Designing a nanobody against a bacterial glutaredoxin

A tyrosine within the Cys-Pro-Tyr-Cys motif is the landmark of this site on the glutaredoxin from a Rickettsiales bacterium. The binder is a nanobody, numbered sequentially along its chain. Every structure and binding effect here is a computer prediction, with nothing measured.

Target: MKKISIFTSLICPYCTTAKKVLVEQGHDYREIIVDGDQNSKNIMIKKSGGRKTVPQIFIDDFHIGGCEDLINAVNTGFFDKKINEK

Starting nanobody: QVQLQESGGGLVAAGGSLRLSCAASGNIDYILSMGWYRQAPGKERELVASITLGGKTKYADSVKGRFTISRDNAKNTVYLAMASLKPEDTAVYYCAADVFNRATSRPTRPTVYDYWGQGTQVTVSS

This is the structural model for those sequences.
């Protein structure tokens, strides 16, 4: 079973939207809050190939992107395709 | 900034059909999730049907098999096809939606839609 993770900040409207999109699609996710946690922020930057902003969403190690990237992936069916790959 | 406009309500005989529409306009980059609620006189507003960004649907038990929710993302419109209508379906029907806009992104509340229409009356005669 593939795992979804999302890097967030505490005060982040895009993060709130992204989490709601995931929940409404029926997905569990692990939230990593980067506020006051430079190690987690560095991991996010490395895993995303240099993205310094939140949110950043991953399926295992595959980078979906930020909030709008997630919305587009769900809207086009790409997210479901990716989560269901073997 | 975002407006939801319902249409398609009216008077119909029991056993008949109606199709409600809800068109969203304003500052919208995506419509995330949409739903239909109804409120009969003296009763609480209840969820009738909802549809997510990815097309996942939910229905109230009282309408399963008779109502179908769908969406047309190109027109920013959600529909409620109502068949086999009963007098107890008489209510004001409200459209609700969450939207995404890059420039004005707002926090969404987990259990409440951000935007609501003004409602359209459906009356089913016996």
């Amino acid at each position: 079973m593939k795992k979804i993770s999302i890097f967030t900040s505490l005060i982040c409207p895009y993060c709130t939207t992204a989490k709601k999109v995931l929940v409404e699609q029926g997905h569990d996710y692990r939230e990593i809050i980067v506020d006051g946690d430079q190690n987690s922020k560095n991991i996010m930057i490395k895993k995303s190939g240099g993205r310094k902003t939140v949110p950043q969403i991953f399926i295992d190690d595959f980078h979906i992107g930020g909030c709008e990237d997630l919305i587009n992936a769900v809207n086009t069916g790409f997210f479901d395709k990716k989560i269901n790959e073997k | 900034q975002v407006q939801l406009q319902e249409s398609g309500g009216g008077l119909v005989a029991a056993g008949g059909s109606l199709r409600l529409s809800c068109a969203a306009s304003g500052n919208i980059d995506y419509i995330l999730s949409m739903g239909w609620y109804r409120q009969a006189p003296g009763k609480e507003r209840e969820l009738v049907a909802s549809i997510t960004l990815g097309g996942k649907t939910k229905y109230a038990d009282s309408v399963k098999g008779r109502f179908t929710i769908s969406r047309d993302n190109a027109k920013n419109t959600v529909y409620l096809a109502m068949a086999s209508l009963k007098p107890e379906d008489t209510a004001v029907y409200y459209c609700a939606a969450d939207v995404f806009n890059r420039a004005t992104s707002r926090p969404t509340r987990p259990t409440v839609y951000d935007y609501w229409g003004q409602g359209t009356q459906v009356t089913v005669s016996s």

At the start, the binder's CDR3 loop lies against target Pro13, Tyr14, Lys20, Glu68 and Ile71. CDR1 also meets Glu68 and Ile71, while CDR2 spans Glu24, Gln25 and the helix bearing Ile71, Val74 and Asn75. Each step changes binder residues in the incumbent, the best design so far, and is compared with it.

What happens with glutamine in place of Asn101 and leucine in place of Thr108, both in CDR3?

Prediction: Predicted affinity increases, and this becomes the incumbent. Thr108 only grazes the target, whereas leucine packs against target Thr17 and Lys20. Position 101 makes no steady contact either way, so the longer hydrophobic side chain at 108 is the likelier cause, though it is not tested alone.

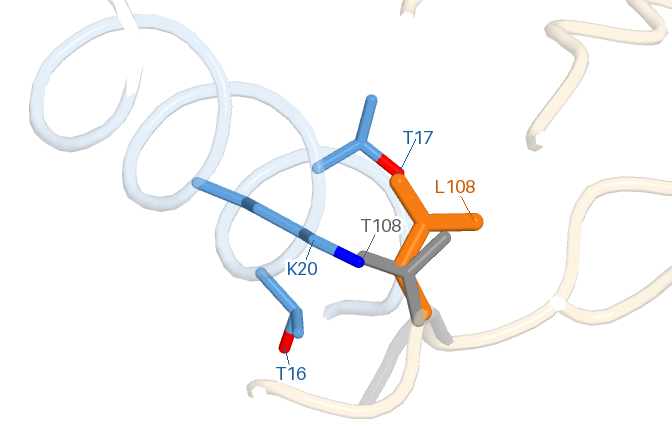
Leucine (orange) in place of Thr108 (gray), beside target Thr16, Thr17 and Lys20 (blue). These views use one predicted model apiece and draw its polar contacts as dashes; the text goes by what most predictions agree on, which may be fewer bonds.

What about glutamine in place of Leu53 in CDR2 and methionine in place of Phe100 in CDR3?

Prediction: The design ranks far lower and cannot be placed reliably on the target. Leu53 rests on target Ile71, Val74 and Asn75, and Phe100 on Tyr14, Glu68 and Ile71. A polar amide and a flexible chain may be poor substitutes for this hydrophobic cover.

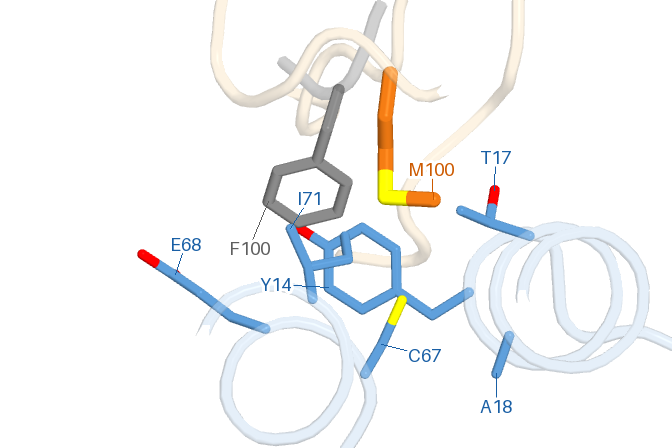
Methionine in place of Phe100, overlaid on the earlier pose near target Tyr14, Glu68 and Ile71.

How does CDR3 fare with leucine in place of Ser105 and asparagine in place of Leu108?

Prediction: Predicted affinity decreases. Ser105 packs on target Pro13 and Tyr14, and Leu108 on Thr17 and Lys20. Neither replacement keeps a steady contact, which plausibly explains the drop.

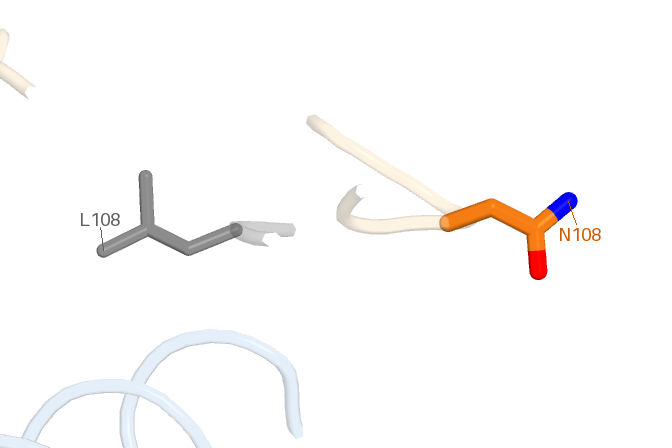
Asparagine in place of Leu108, with the old binder overlaid on the new pose and no target residue near enough to draw.

What follows from threonine in place of both Ser33 in CDR1 and Ser105 in CDR3?

Prediction: The rank is about level, and the incumbent stays. Thr33 retains a hydroxyl and the hydrogen bond to target Glu24. Thr105 gives up serine's packing and merely brushes target Pro13, perhaps offset by binder Tyr30 reaching target Asn75.

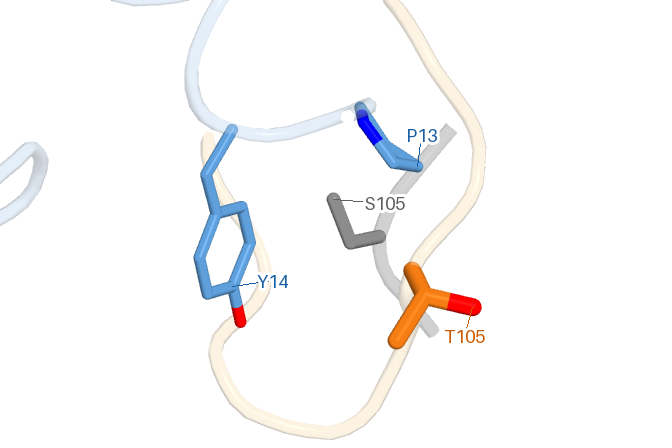
Threonine in place of Ser105, beside target Pro13 and Tyr14.

Suppose CDR1 has methionine in place of Leu32 and histidine in place of Ser33?

Prediction: Predicted affinity decreases sharply, and the binding position becomes uncertain. Leu32 packs on target Ile71 and Ser33 hydrogen-bonds to Glu24. Histidine's ring may crowd a spot that accepts serine or threonine, but methionine could also be responsible.

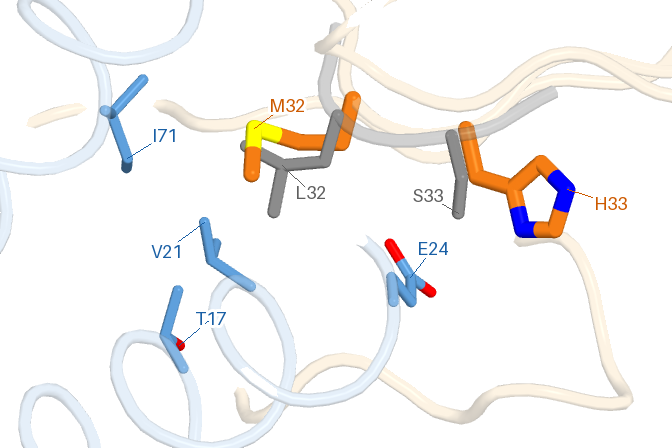
Methionine in place of Leu32 and histidine in place of Ser33, near target Val21, Glu24 and Ile71.

What comes of threonine in place of Gly55 in CDR2 and serine in place of Leu108?

Prediction: This step ranks lower. Ser108 trades packing on target Thr17 and Lys20 for a hydrogen bond to Lys20, and Thr55 loses glycine's faint touch on Gln25. Binder Leu53 gains target Val21, but the hydrogen bonds from binder Ser33 and Gly54 to target Glu24 and Gln25 disappear. The exchange seems a poor one.

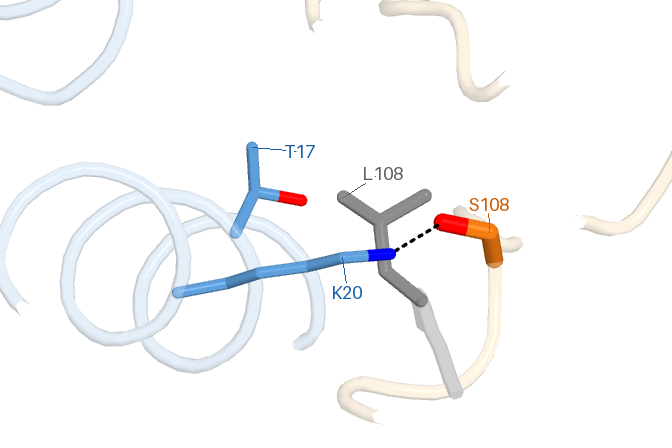
Serine in place of Leu108, beside target Thr17 and Lys20.

And serine in place of Leu53, with phenylalanine in place of Leu108?

Prediction: A much lower rank results, with no dependable model of the complex. Serine is probably too small to cover target Ile71, Val74 and Asn75 as leucine does. A rigid ring may also fit badly against target Thr17 and Lys20.

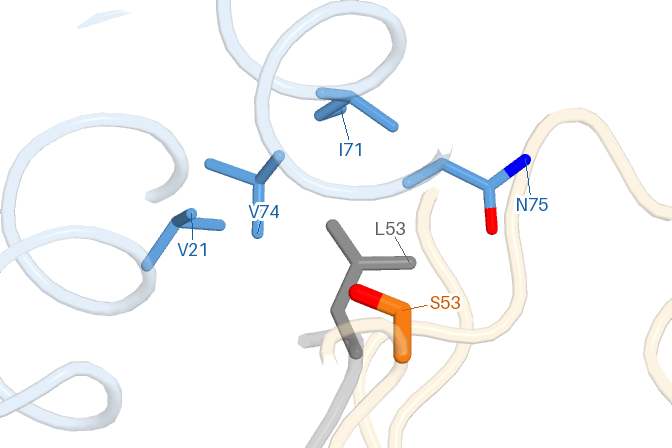
Serine in place of Leu53, overlaid on the earlier pose near target Val21, Ile71, Val74 and Asn75.

How does CDR2 respond to leucine in place of Gly55 and arginine in place of Lys56?

Prediction: Predicted affinity is essentially unchanged, so the incumbent remains. Arginine, also long and positive, repeats lysine's packing on target Gln25 and hydrogen bond to its backbone. Leu55 finds no steady partner. Binder Tyr30 gains packing and a hydrogen bond with target Asn72, without evident benefit.

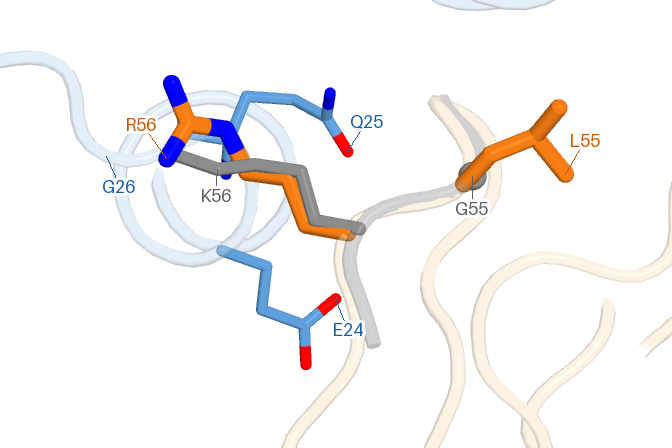
Leucine in place of Gly55 and arginine in place of Lys56, near target Glu24, Gln25 and Gly26.

What is the effect of tyrosine in place of Gly55 and leucine in place of Arg106 in CDR3?

Prediction: The variant ranks lower. Gly55 skims target Gln25 and Arg106 skims Pro13 and Thr17, while neither successor holds a contact. The cost may be indirect: binder Ser33 loses target Glu24 and binder Pro107 loses target Pro13, although Tyr30 gains a hydrogen bond to target Asn72.

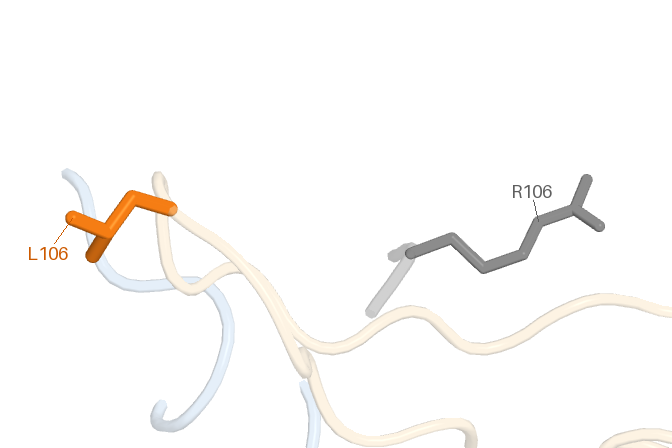
Leucine in place of Arg106, with the old binder overlaid on the new pose and no target residue within drawing range.

What if CDR2 carries lysine in place of Thr52 and isoleucine in place of Leu53?

Prediction: Predicted affinity increases greatly, making this the incumbent. Lys52 keeps the packing on target Glu24 but drops threonine's hydrogen bond to Gln25. Its positive charge may suit Glu24, which lies near the binder's negative Asp98, though no salt bridge appears. Ile53 keeps target Asn75, releases Ile71 and Val74, and bonds to Gln25 through its backbone.

Elsewhere, binder Tyr30 engages target Asn72 and binder Leu32 reaches target Val21, while binder Ser33, Gly54 and Asn73 lose hydrogen bonds. The interface seems to resettle, and neither change can take sole credit.

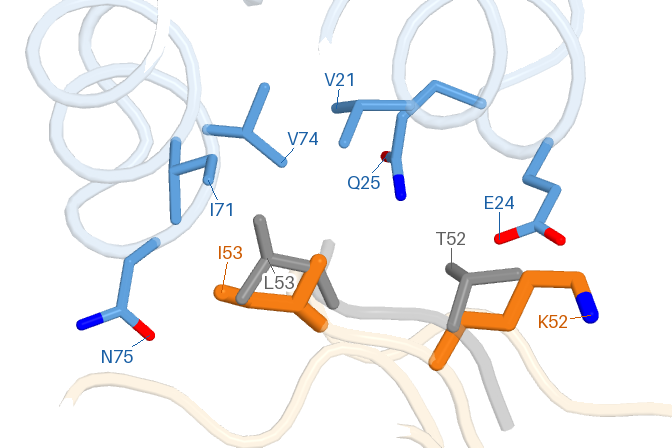
Lysine in place of Thr52 and isoleucine in place of Leu53, near target Glu24, Gln25 and Asn75.

What about leucine in place of Ile53 and glycine in place of Pro110 in CDR3?

Prediction: The rank falls steeply. The contacts do not explain it: Leu53 keeps isoleucine's partners and adds target Val21, Ile71 and Val74, while Pro110 has only a light touch on target Pro13 to lose. Glycine may loosen a loop that proline stiffens.

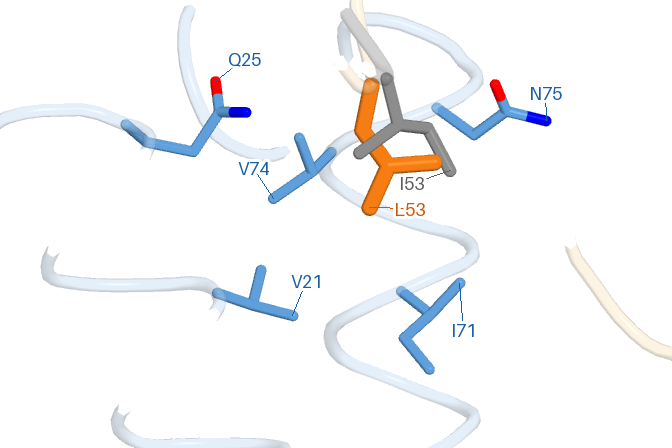
Leucine in place of Ile53, among target Val21, Gln25, Ile71, Val74 and Asn75.

How do methionine in place of Ile53 and isoleucine in place of Ala103 in CDR3 fare?

Prediction: Predicted affinity decreases heavily, and no trustworthy arrangement emerges. Ile53 sits against target Gln25 and Asn75, and Ala103's backbone hydrogen-bonds to target Tyr14. A longer or bulkier side chain could disturb either close approach.

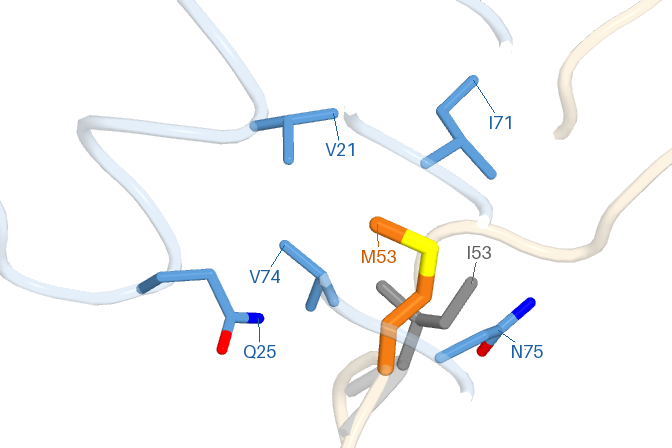
Methionine in place of Ile53, near target Gln25, Ile71, Val74 and Asn75.

What happens with serine in place of Ile53 and tryptophan in place of Arg109 in CDR3?

Prediction: It ranks far below the incumbent, its placement unresolved. Arg109 hardly reaches target Pro13, whereas Ile53 packs on Asn75. Serine at 53 again accompanies a large loss, suggesting a need for hydrophobic bulk, though tryptophan may contribute.

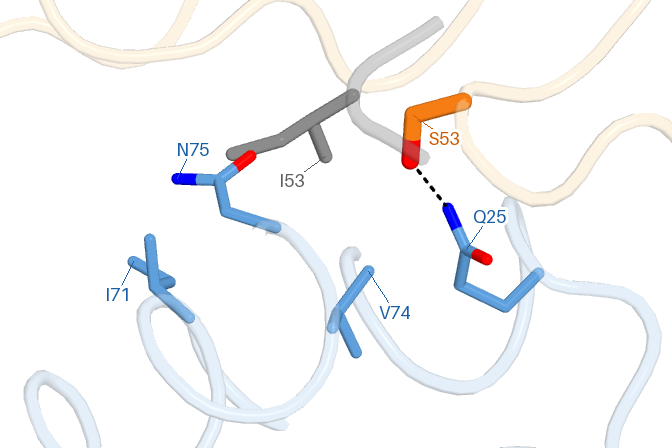
Serine in place of Ile53, near target Gln25, Ile71, Val74 and Asn75.

What of valine in place of Phe100 and glutamine in place of Arg109?

Prediction: There is a large decrease in predicted affinity, without a convincing bound model. Phe100 bridges target Tyr14, Thr17 and Ile71, a span probably beyond valine's reach. Removing the charge at 109, on the fringe by target Pro13, could matter too.

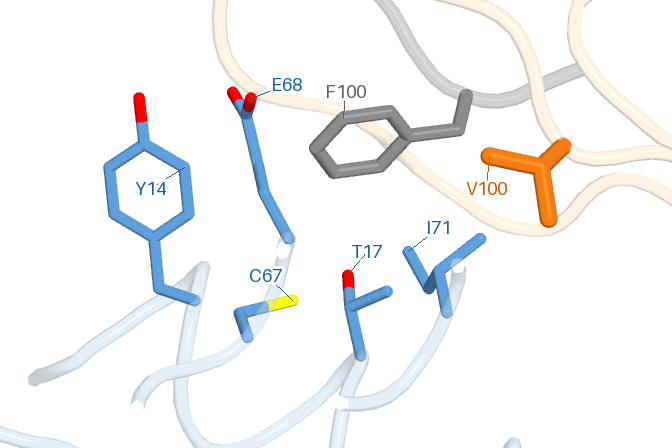
Valine in place of Phe100, near target Tyr14, Thr17 and Ile71.

Suppose there is histidine in place of Tyr30 in CDR1 and tryptophan in place of Thr111 in CDR3?

Prediction: The pair ranks much lower. His30 keeps target Ile71 and hydrogen-bonds to Glu68 instead of packing on it, but loses Asn72. Trp111 still packs on target Pro13 and Tyr14, without threonine's hydrogen bond to Thr17. Binder Leu32 also leaves target Val21. These losses apparently outweigh extra packing by binder Ile53 and Phe100.

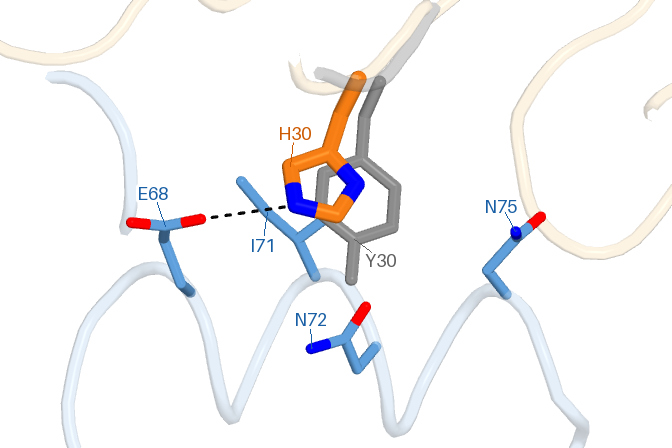
Histidine in place of Tyr30, beside target Glu68, Ile71 and Asn72.

What follows from tyrosine in place of Gly54 in CDR2 and lysine in place of Arg109?

Prediction: Predicted affinity decreases steeply, and the binder finds no clear seat. Gly54 just brushes target Val74, and a ring there may clash or strain the turn. Lysine preserves the charge near target Pro13, but every replacement of Arg109 accompanies a large loss, so it cannot be cleared.

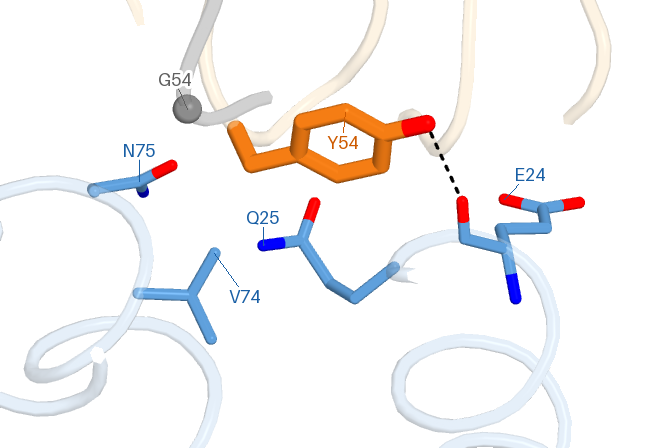
Tyrosine in place of Gly54, near target Glu24, Gln25, Val74 and Asn75.

The best design overall carries Lys52, Ile53, Gln101 and Leu108. It ranks far higher than the start, with a moderately confident predicted interface.

Final nanobody: QVQLQESGGGLVAAGGSLRLSCAASGNIDYILSMGWYRQAPGKERELVASIKIGGKTKYADSVKGRFTISRDNAKNTVYLAMASLKPEDTAVYYCAADVFQRATSRPLRPTVYDYWGQGTQVTVSS

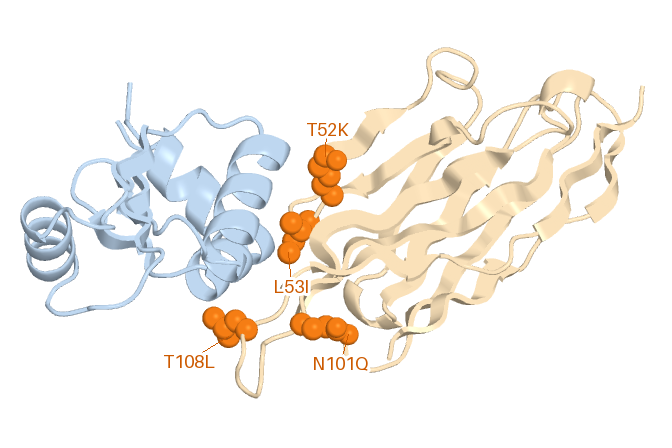
The final complex, with the target pale blue, the binder pale orange and side chains that differ from the start as orange spheres.

For this target, the predictions favor aromatic and hydrophobic cover across its helices: binder Phe100 on target Tyr14, Thr17 and Ile71, Leu32 on Val21 and Ile71, and Tyr30 on Glu68, Ile71 and Asn72. In CDR2 they favor Lys52 beside target Glu24, paired with a branched hydrophobic Ile53 against Asn75, and lysine or arginine at 56 for the backbone of target Gln25.

Polar contacts complete the modelled interface. Binder Asp98 and Arg102 form salt bridges with target Lys20 and Glu68, while Thr111's hydroxyl and Ala103's backbone bond to target Thr17 and Tyr14. Leucine is favored at 108, though it is not among the final design's main contacts.

Because changes come in pairs, the cautions are tentative. The predictions disfavor polar residues at 53 and 108, loss of the ring at 100, bulk at 33, 54 and 103, and replacing Arg109 or Pro110.